The binder, a nanobody, covers a surface of the Htaa protein from Jiangella where strands bearing aromatic and aliphatic side chains lie beside loops rich in acidic residues.

Target: MHTFPVIVEEWQFACCGEPFAVGDLVHWRLSLTEDDFSLPEAQVTVDVVSGEPIASEHHGDGALLTVQGGPAAGVTAFGPPRPAGVVVSLTGRFAEDHHELVPESVPLTAGRITRVREALVEYVRRDDALVPDPSTWQLRDVRGFTDRTDGPDEPPLFLVDLQRAEV

Starting binder: EVQLVESGGGLVQPGGSLRLSCAASGRISYLDAMSWVRQAPGKGLEWVATIMWSKDLMDYVDSVKGRFTISRDNAKKSLYLQMNSLRAEDTAVYYCAKSDYRKEGEFSRGQGTLVTVSS

Co-folded model of the target and the binder:
Amino acid sequence: MHTFPVIVEEWQFACCGEPFAVGDLVHWRLSLTEDDFSLPEAQVTVDVVSGEPIASEHHGDGALLTVQGGPAAGVTAFGPPRPAGVVVSLTGRFAEDHHELVPESVPLTAGRITRVREALVEYVRRDDALVPDPSTWQLRDVRGFTDRTDGPDEPPLFLVDLQRAEV
Amino acid sequence: EVQLVESGGGLVQPGGSLRLSCAASGRISYLDAMSWVRQAPGKGLEWVATIMWSKDLMDYVDSVKGRFTISRDNAKKSLYLQMNSLRAEDTAVYYCAKSDYRKEGEFSRGQGTLVTVSS
């Protein structure tokens, strides 16, 4: 089975968006960033080709990246710019966006959801900052967005495995 | 790199209210914390409030509890501080700050917005 993980932040769907569940076909606009080693199950290492940089005050610096192989081959995402036309390796994580944080010029990725896990981490206070304690990550399989863990806190994110749909 | 721009400061009488805004451009990670810190004339930086970017988990310095409310709008990449029942000792330059969860002790901040509480 050729799947790749995508982070879905809870706030993206709390206001708006269609609930999602295992088995659904989704069309998601994705980002790819390099800074997600704190949840190993979300981390990917992919070869990408970068388009020209997209400058925007709202989005910051970035470019259209196209994945060149593996389970995510052909996936497009907004990510750190690299020399145009060169295949480079990038280690990071995919995330869903439907609030225009990823430019609308980035094509949607069609995928079938094969697994949904909610992800919880405890936060501790160190000096004057709240920081996550990565040793406390817990992942729990769920059917979809509407299945919440019991308790006072909602998970900050879901980890969704997508199988790329043929176009 | 993230850029942060604060706004909403001004002159207000004791007992009054102000709402500060912070607009971010660039990347904010789901585990980052967003904070308000302040610097009174001739003083060091004082932490005021923190909210996690992807969870409604907030904390406040004791002197503002019950008077100040931190909030965020993830879609607008914005942070807010509602300040009620303002006191003269709240006079300060207020800064919006982002902490990277992986870089202990490091933070980005904007240029600040001045709040003056005076009769």
């Amino acid at each position: 089975m050729h799947t790749f993980p995508v982070i879905v932040e809870e706030w993206q769907f709390a206001c708006c968006g269609e609930p999602f569940a295992v088995g659904d076909l989704v069309h998601w606009r994705l980002s790819l960033t390099e800074d997600d080693f704190s949840l190993p199950e979300a981390q990917v290492t992919v070869d990408v080709v970068s388009g020209e940089p997209i400058a925007s005050e709202h989005h910051g610096d970035g470019a259209l990246l196209t994945v060149q192989g593996g389970p995510a081959a052909g996936v497009t995402a907004f990510g750190p710019p690299r020399p145009a036309g060169v295949v480079v390796s990038l280690t990071g994580r995919f995330a869903e966006d439907h609030h225009e944080l990823v430019p609308e010029s980035v094509p949607l990725t069609a995928g079938r959801i094969t697994r949904v896990r909610e992800a919880l981490v405890e936060y501790v206070r160190r000096d004057d900052a709240l920081v996550p304690d990565p040793s406390t990550w817990q992942l729990r399989d769920v059917r979809g967005f509407t299945d919440r863990t019991d308790g006072p806190d909602e998970p900050p994110l879901f980890l969704v495995d997508l199988q790329r749909a043929e176009v | 790199e993230v850029q942060l721009v604060e706004s909403g400061g001004g002159l207000v009488q004791p007992g009054g209210s102000l709402r500060l805004s912070c607009a971010a451009s660039g990347r904010i990670s789901y585990l980052d914390a967003m904070s308000w810190v302040r610097q009174a004339p001739g003083k060091g930086l004082e932490w005021v409030a923190t909210i996690m970017w992807s969870k409604d988990l907030m904390d406040y310095v004791d002197s503002v509890k019950g008077r100040f409310t931190i909030s965020r709008d993830n879609a607008k990449k914005s942070l807010y501080l509602q300040m009620n029942s303002l006191r003269a000792e709240d006079t300060a330059v207020y800064y919006c700050a982002k902490s990277d969860y992986r870089k202990e002790g490091e933070f980005s901040r904007g240029q600040g917005t001045l709040v003056t509480v005076s009769s």

Numbering runs sequentially along each chain, not by an antibody scheme. At the start, the binder's CDR1 rests L31 against target P132 and W137, CDR2 covers target Y123 and L130 with M52 and L57, and CDR3 sets Y101 on target S38 and P132. Framework residues widen the footprint.

All structures and binding effects here are computed, not measured. Each mutant is made from, and compared with, the parent sequence, meaning the best design so far.

## Mutant 1: K55→E

Q: Does K55→E make a better, worse or equivalent binder?

A: A far worse one, as predicted. K55 in CDR2 lies against target Y123, and with glutamate the binder cannot be placed reliably. The reversed charge may be repelled by nearby target D153 and E154.

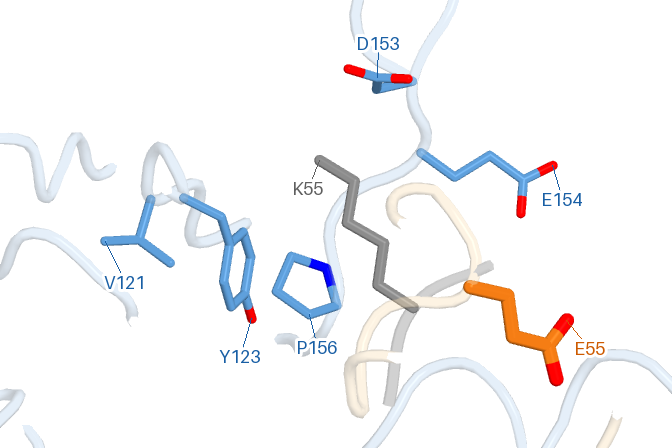
K55→E overlaid on the parent's pose near target Y123, D153 and E154, with the old side chain gray, the new one orange and target residues blue. Only one of the repeated predictions is pictured each time, with dashes for its possible hydrogen bonds; the text counts only contacts that most of the models share.

## Mutant 2: R102→K

Q: How does R102→K compare with the parent sequence in affinity?

A: Its predicted affinity is a close match. In CDR3, arginine only grazes target E34, D35 and F37, and lysine grazes D35 and D36. Both offer this acidic loop a positive charge. The swap is not kept.

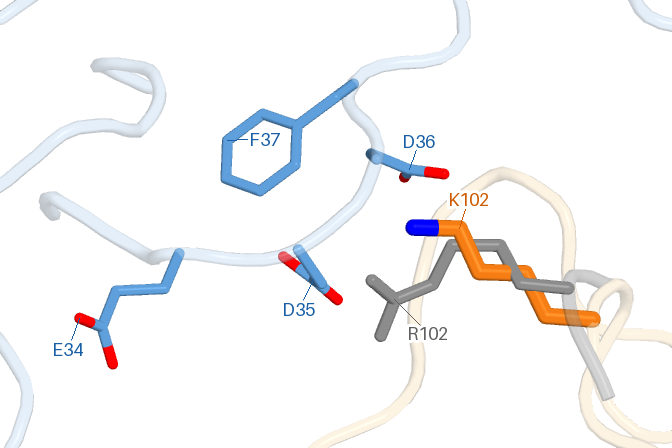
R102→K beside target E34, D35, D36 and F37.

## Mutant 3: S54→Q

Q: Does S54→Q affect how the binder binds?

A: It seems to: modelled binding weakens. S54 in CDR2 just brushes target E9, W11 and P156, and the mutant has no dependable pose. There may be too little room for the longer glutamine.

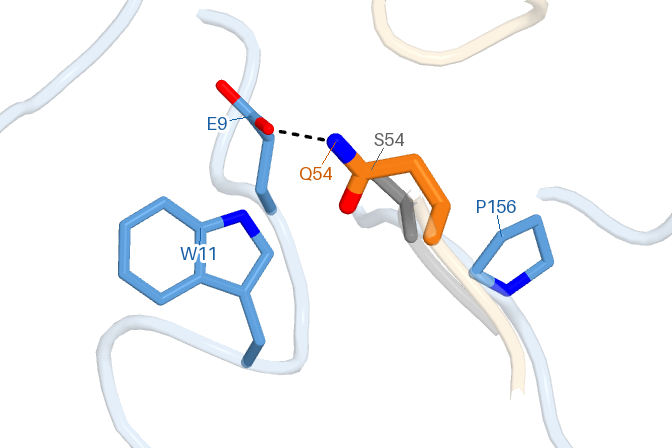
S54→Q near target E9, W11 and P156.

## Mutant 4: L31→R

Q: Does L31→R raise binding?

A: No, it sharply lowers predicted binding. Leucine sits against target P132 and W137, whereas the arginine mutant finds no convincing placement. This nonpolar patch probably cannot accommodate a long, charged side chain.

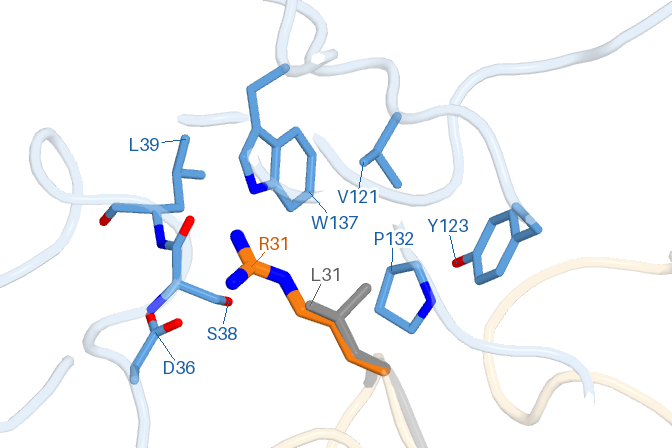
L31→R overlaid on the parent's pose near target Y123, P132 and W137.

## Mutant 5: M52→V

Q: Is M52→V better, worse or equivalent?

A: Better, by prediction. Valine keeps methionine's contacts with target Y123 and L130. Elsewhere, binder S29 gains a hydrogen bond to target D35, and binder L31 and K55 reach target F37 and P155, while contacts from binder Y30 to target W137 and binder Y101 to target S38 disappear. The compact valine may let the loops settle more favorably. M52→V joins the parent sequence.

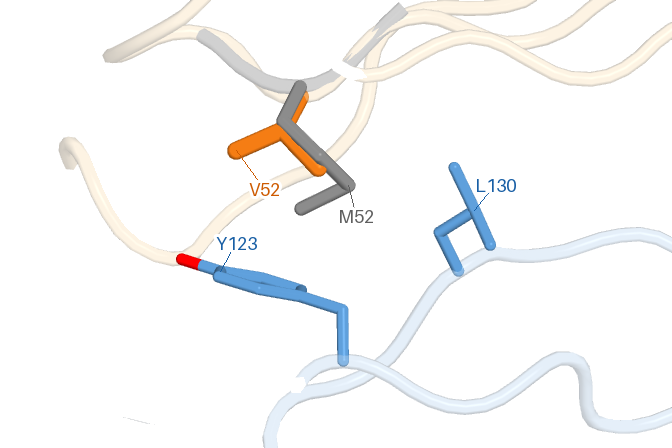
M52→V against target Y123 and L130.

## Mutant 6: R27→V

Q: Where does R27→V stand against the parent sequence?

A: About level in computed affinity. R27 in CDR1 leans on target F78, while valine has no lasting partner, and binder K55 leaves target Y123 and P155. These losses seem to cost little, and the parent sequence stays.

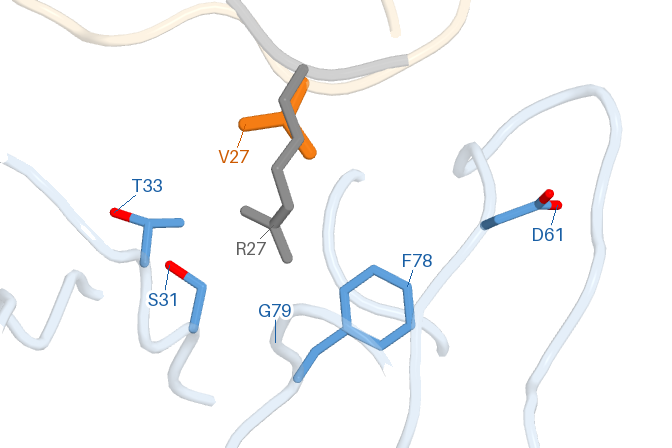
R27→V near target T33 and F78.

## Mutant 7: M58→T

Q: Does M58→T change binding?

A: It doesn't appear to in the prediction. Either side chain at this CDR2 position only skims target L130, so there is probably little to gain or lose. M58 stays.

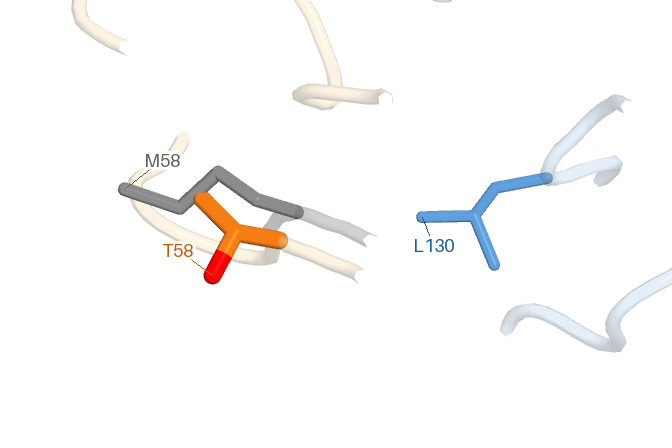
M58→T beside target L130.

## Mutant 8: S99→R/R102→K

Q: Does S99→R/R102→K strengthen binding?

A: It is predicted to. In CDR3, S99 hardly reaches target A129, but arginine rests on it and forms a salt bridge with target D128. K102 touches target D36 more lightly than R102 does, and binder K55 loses target Y123. Since R102→K alone is neutral in an earlier parent, the gain probably comes from R99. Both swaps carry forward.

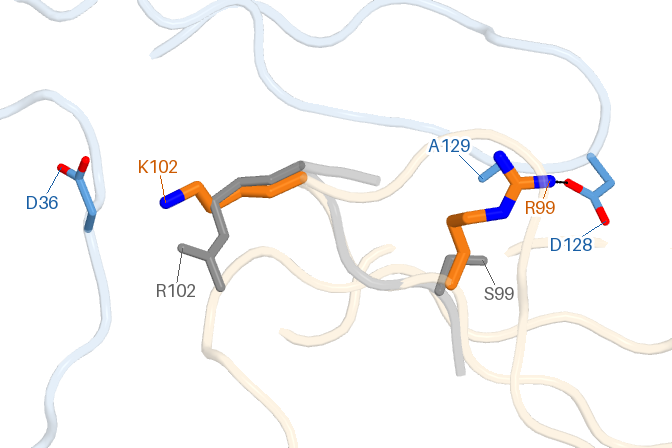
S99→R/R102→K with target D36, D128 and A129.

## Mutant 9: V52→L

Q: Is the V52→L binder stronger, weaker or equivalent?

A: Much weaker, as modelled. Leucine still meets target Y123 and L130, but binder Y30 and T50 lose target I7 and A129, respectively, and binder E104 comes near the like-charged target D127. Leucine's different shape may disturb the surrounding fit.

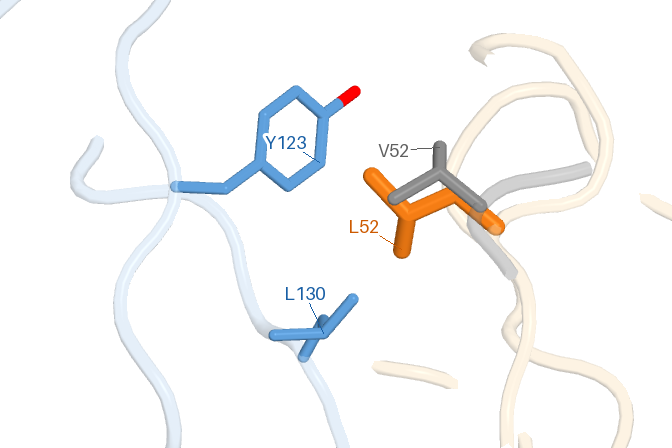
V52→L against target Y123 and L130.

## Mutant 10: V52→L/K55→R

Q: How does V52→L/K55→R compare with the parent sequence?

A: It falls far short in predicted affinity. In the parent, V52 contacts target Y123 and L130, and K55 hydrogen-bonds to the backbone of target E154. The mutant has no trustworthy pose. V52→L is very damaging alone, so the effect of K55→R is unknown.

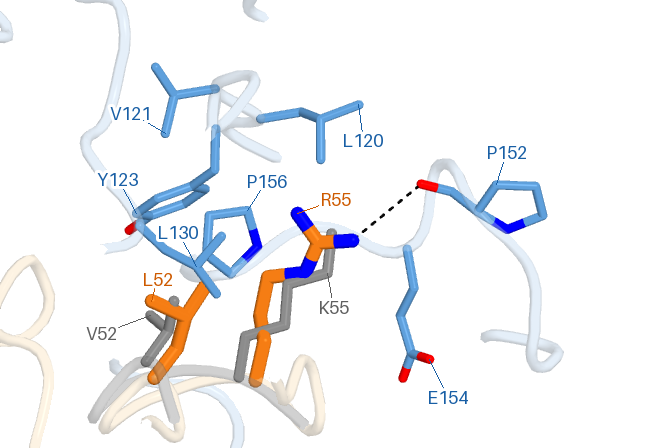
V52→L/K55→R near target Y123, L130 and E154.

## Mutant 11: E104→P

Q: Does E104→P have an effect on binding?

A: It seems to: computed binding improves. This CDR3 residue trades a salt bridge with target R126 for nonpolar contact with target V131, and proline may also stiffen the loop. Binder Y30 gains a hydrogen bond to the backbone of target L157 and binder K55 regains target Y123, while contacts with target I7 and A129 fade. The parent sequence takes up E104→P.

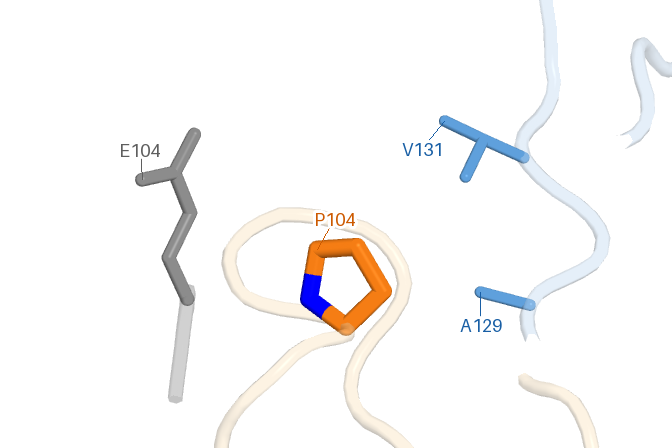
E104→P near target A129 and V131, with the old binder overlaid on the new pose.

## Mutant 12: D56→M

Q: Does D56→M increase binding?

A: No, predicted binding drops steeply. D56 in CDR2 makes only glancing contact with target P152 and D153, and the mutant's position on the target is uncertain. The contacts do not explain so large a loss.

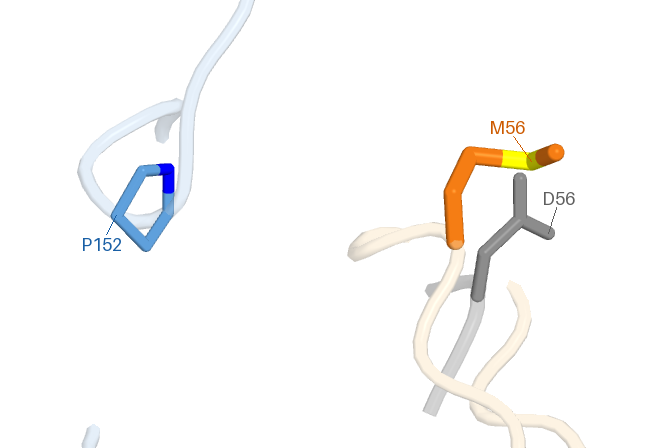
D56→M beside target P152.

## Mutant 13: V52→L

Q: With P104 now in place, is V52→L better, worse or equivalent?

A: Far worse again, by prediction. Leucine keeps target Y123 and L130, but binder T50 loses target L130, binder K55 loses target P155, and binder L57 moves from Y123 to L130. The cost appears to fall on neighboring residues.

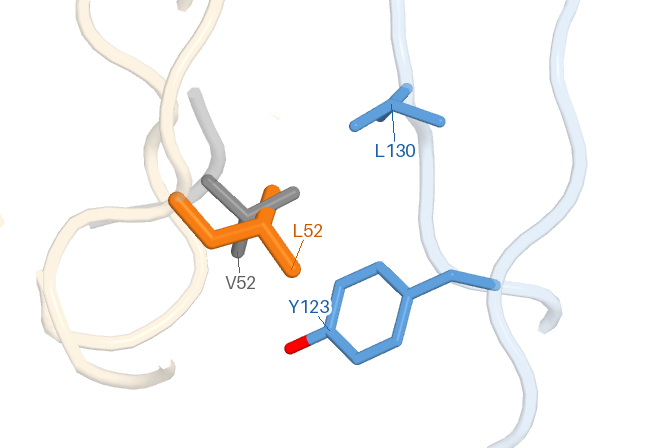
V52→L with target Y123 and L130.

## Mutant 14: Y30→A

Q: How does Y30→A measure up to the parent sequence?

A: It outperforms the parent in modelled affinity. Y30 in CDR1 contacts target E9, F37 and L157 and hydrogen-bonds to the L157 backbone, whereas alanine touches only E9. Binder Y101 leaves target D36, moving its hydrogen bond from that residue's backbone to that of target F37. Removing the ring may ease crowding, though the contacts alone don't account for the gain. Y30→A is kept.

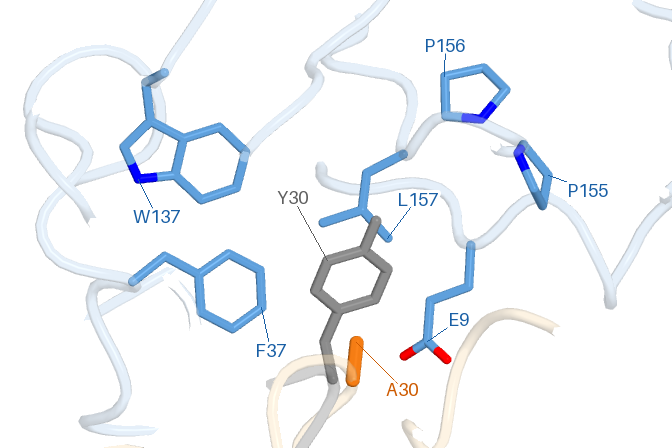
Y30→A near target E9, F37 and L157.

## Mutant 15: S29→D

Q: Does S29→D alter binding?

A: Apparently so: predicted binding weakens greatly. Serine in CDR1 hydrogen-bonds to target D35, whereas aspartate puts a negative charge beside target E9 and D35, which likely repel it. The binder shifts, and its R27, K55 and A75 lose target T33, Y123 and H99, respectively.

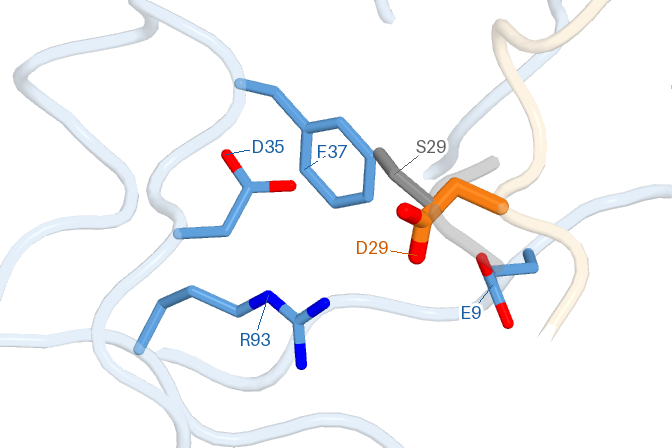
S29→D near target E9, D35, F37 and R93.

## Mutant 16: R27→F

Q: Does R27→F improve binding?

A: No, computed binding is flat. Arginine lies on target T33 and F78, and phenylalanine on T33 and D35. Together with the valine result, this suggests a tolerant position. R27 stays.

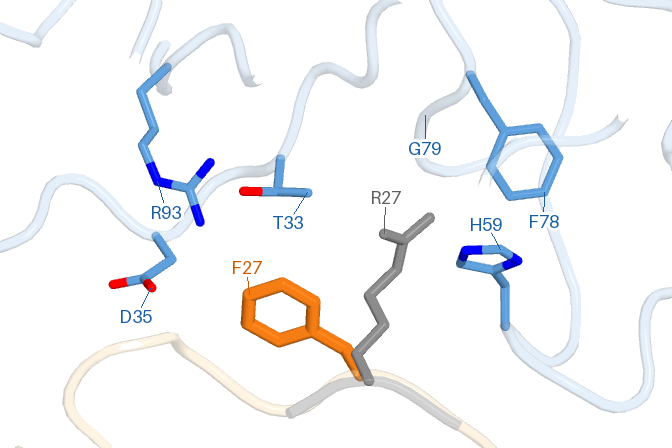
R27→F near target T33, D35 and F78.

## Mutant 17: Y101→Q

Q: Does Y101→Q give a better, worse or equivalent binder?

A: A far worse one, as modelled. In CDR3, tyrosine nestles against target D35, F37 and P132, hydrogen-bonding to D35 and the F37 backbone. Glutamine merely brushes target L130, V131 and P132. The binder moves, gaining contacts with target E9 and P156 but losing those from its R27, S29 and A75 to target T33, D35 and H99. The ring probably anchors the pose.

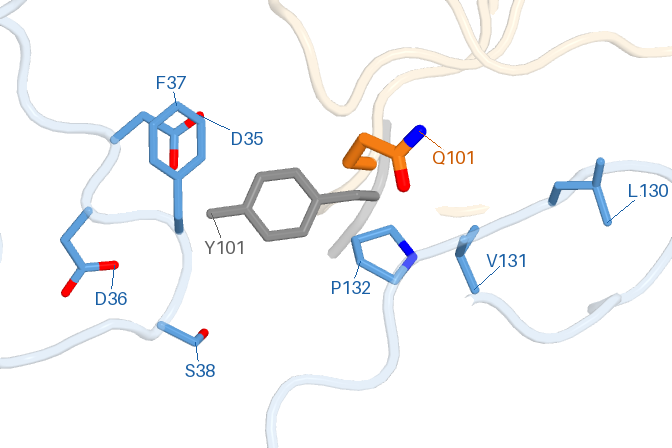
Y101→Q among target D35, F37, L130, V131 and P132.

## The resulting design

The best design is mutant 14, which carries Y30→A/M52→V/S99→R/R102→K/E104→P. It has a confidently modelled interface and is predicted to bind far better than the start.

Final binder: EVQLVESGGGLVQPGGSLRLSCAASGRISALDAMSWVRQAPGKGLEWVATIVWSKDLMDYVDSVKGRFTISRDNAKKSLYLQMNSLRAEDTAVYYCAKRDYKKPGEFSRGQGTLVTVSS

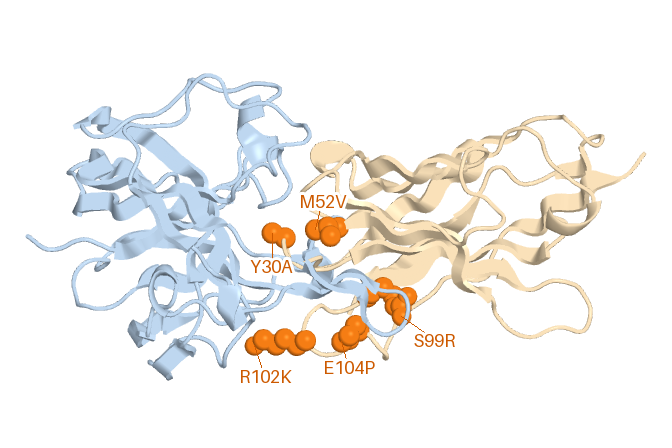
The whole final complex, with the target pale blue, the binder pale orange and side chains that differ from the start as orange spheres.

## What this target wants

The predictions favor a closely fitted nonpolar center, with binder L31 on target F37, P132 and W137, and binder V52 and L57 on target Y123 and L130. Shape seems decisive at binder position 52, where valine beats methionine and far outdoes leucine. Alanine is preferred to tyrosine at 30, and proline to glutamate at 104, facing target V131.

Along the acidic loops, they favor hydrogen-bond donors and positive charge: binder S29 and the aromatic Y101 at target D35, lysine or arginine at binder 102 by target D36, and binder R99 by target D127 and D128. Binder W47 and D59 against target R125, and binder K77 against target H58, also form part of the interface but are untested.

Binder positions 27 and 58 tolerate the swaps tried. Elsewhere on the binder, the predictions argue against acidic side chains at 29 or 55, arginine at 31, leucine at 52, glutamine at 54 or 101, and methionine at 56.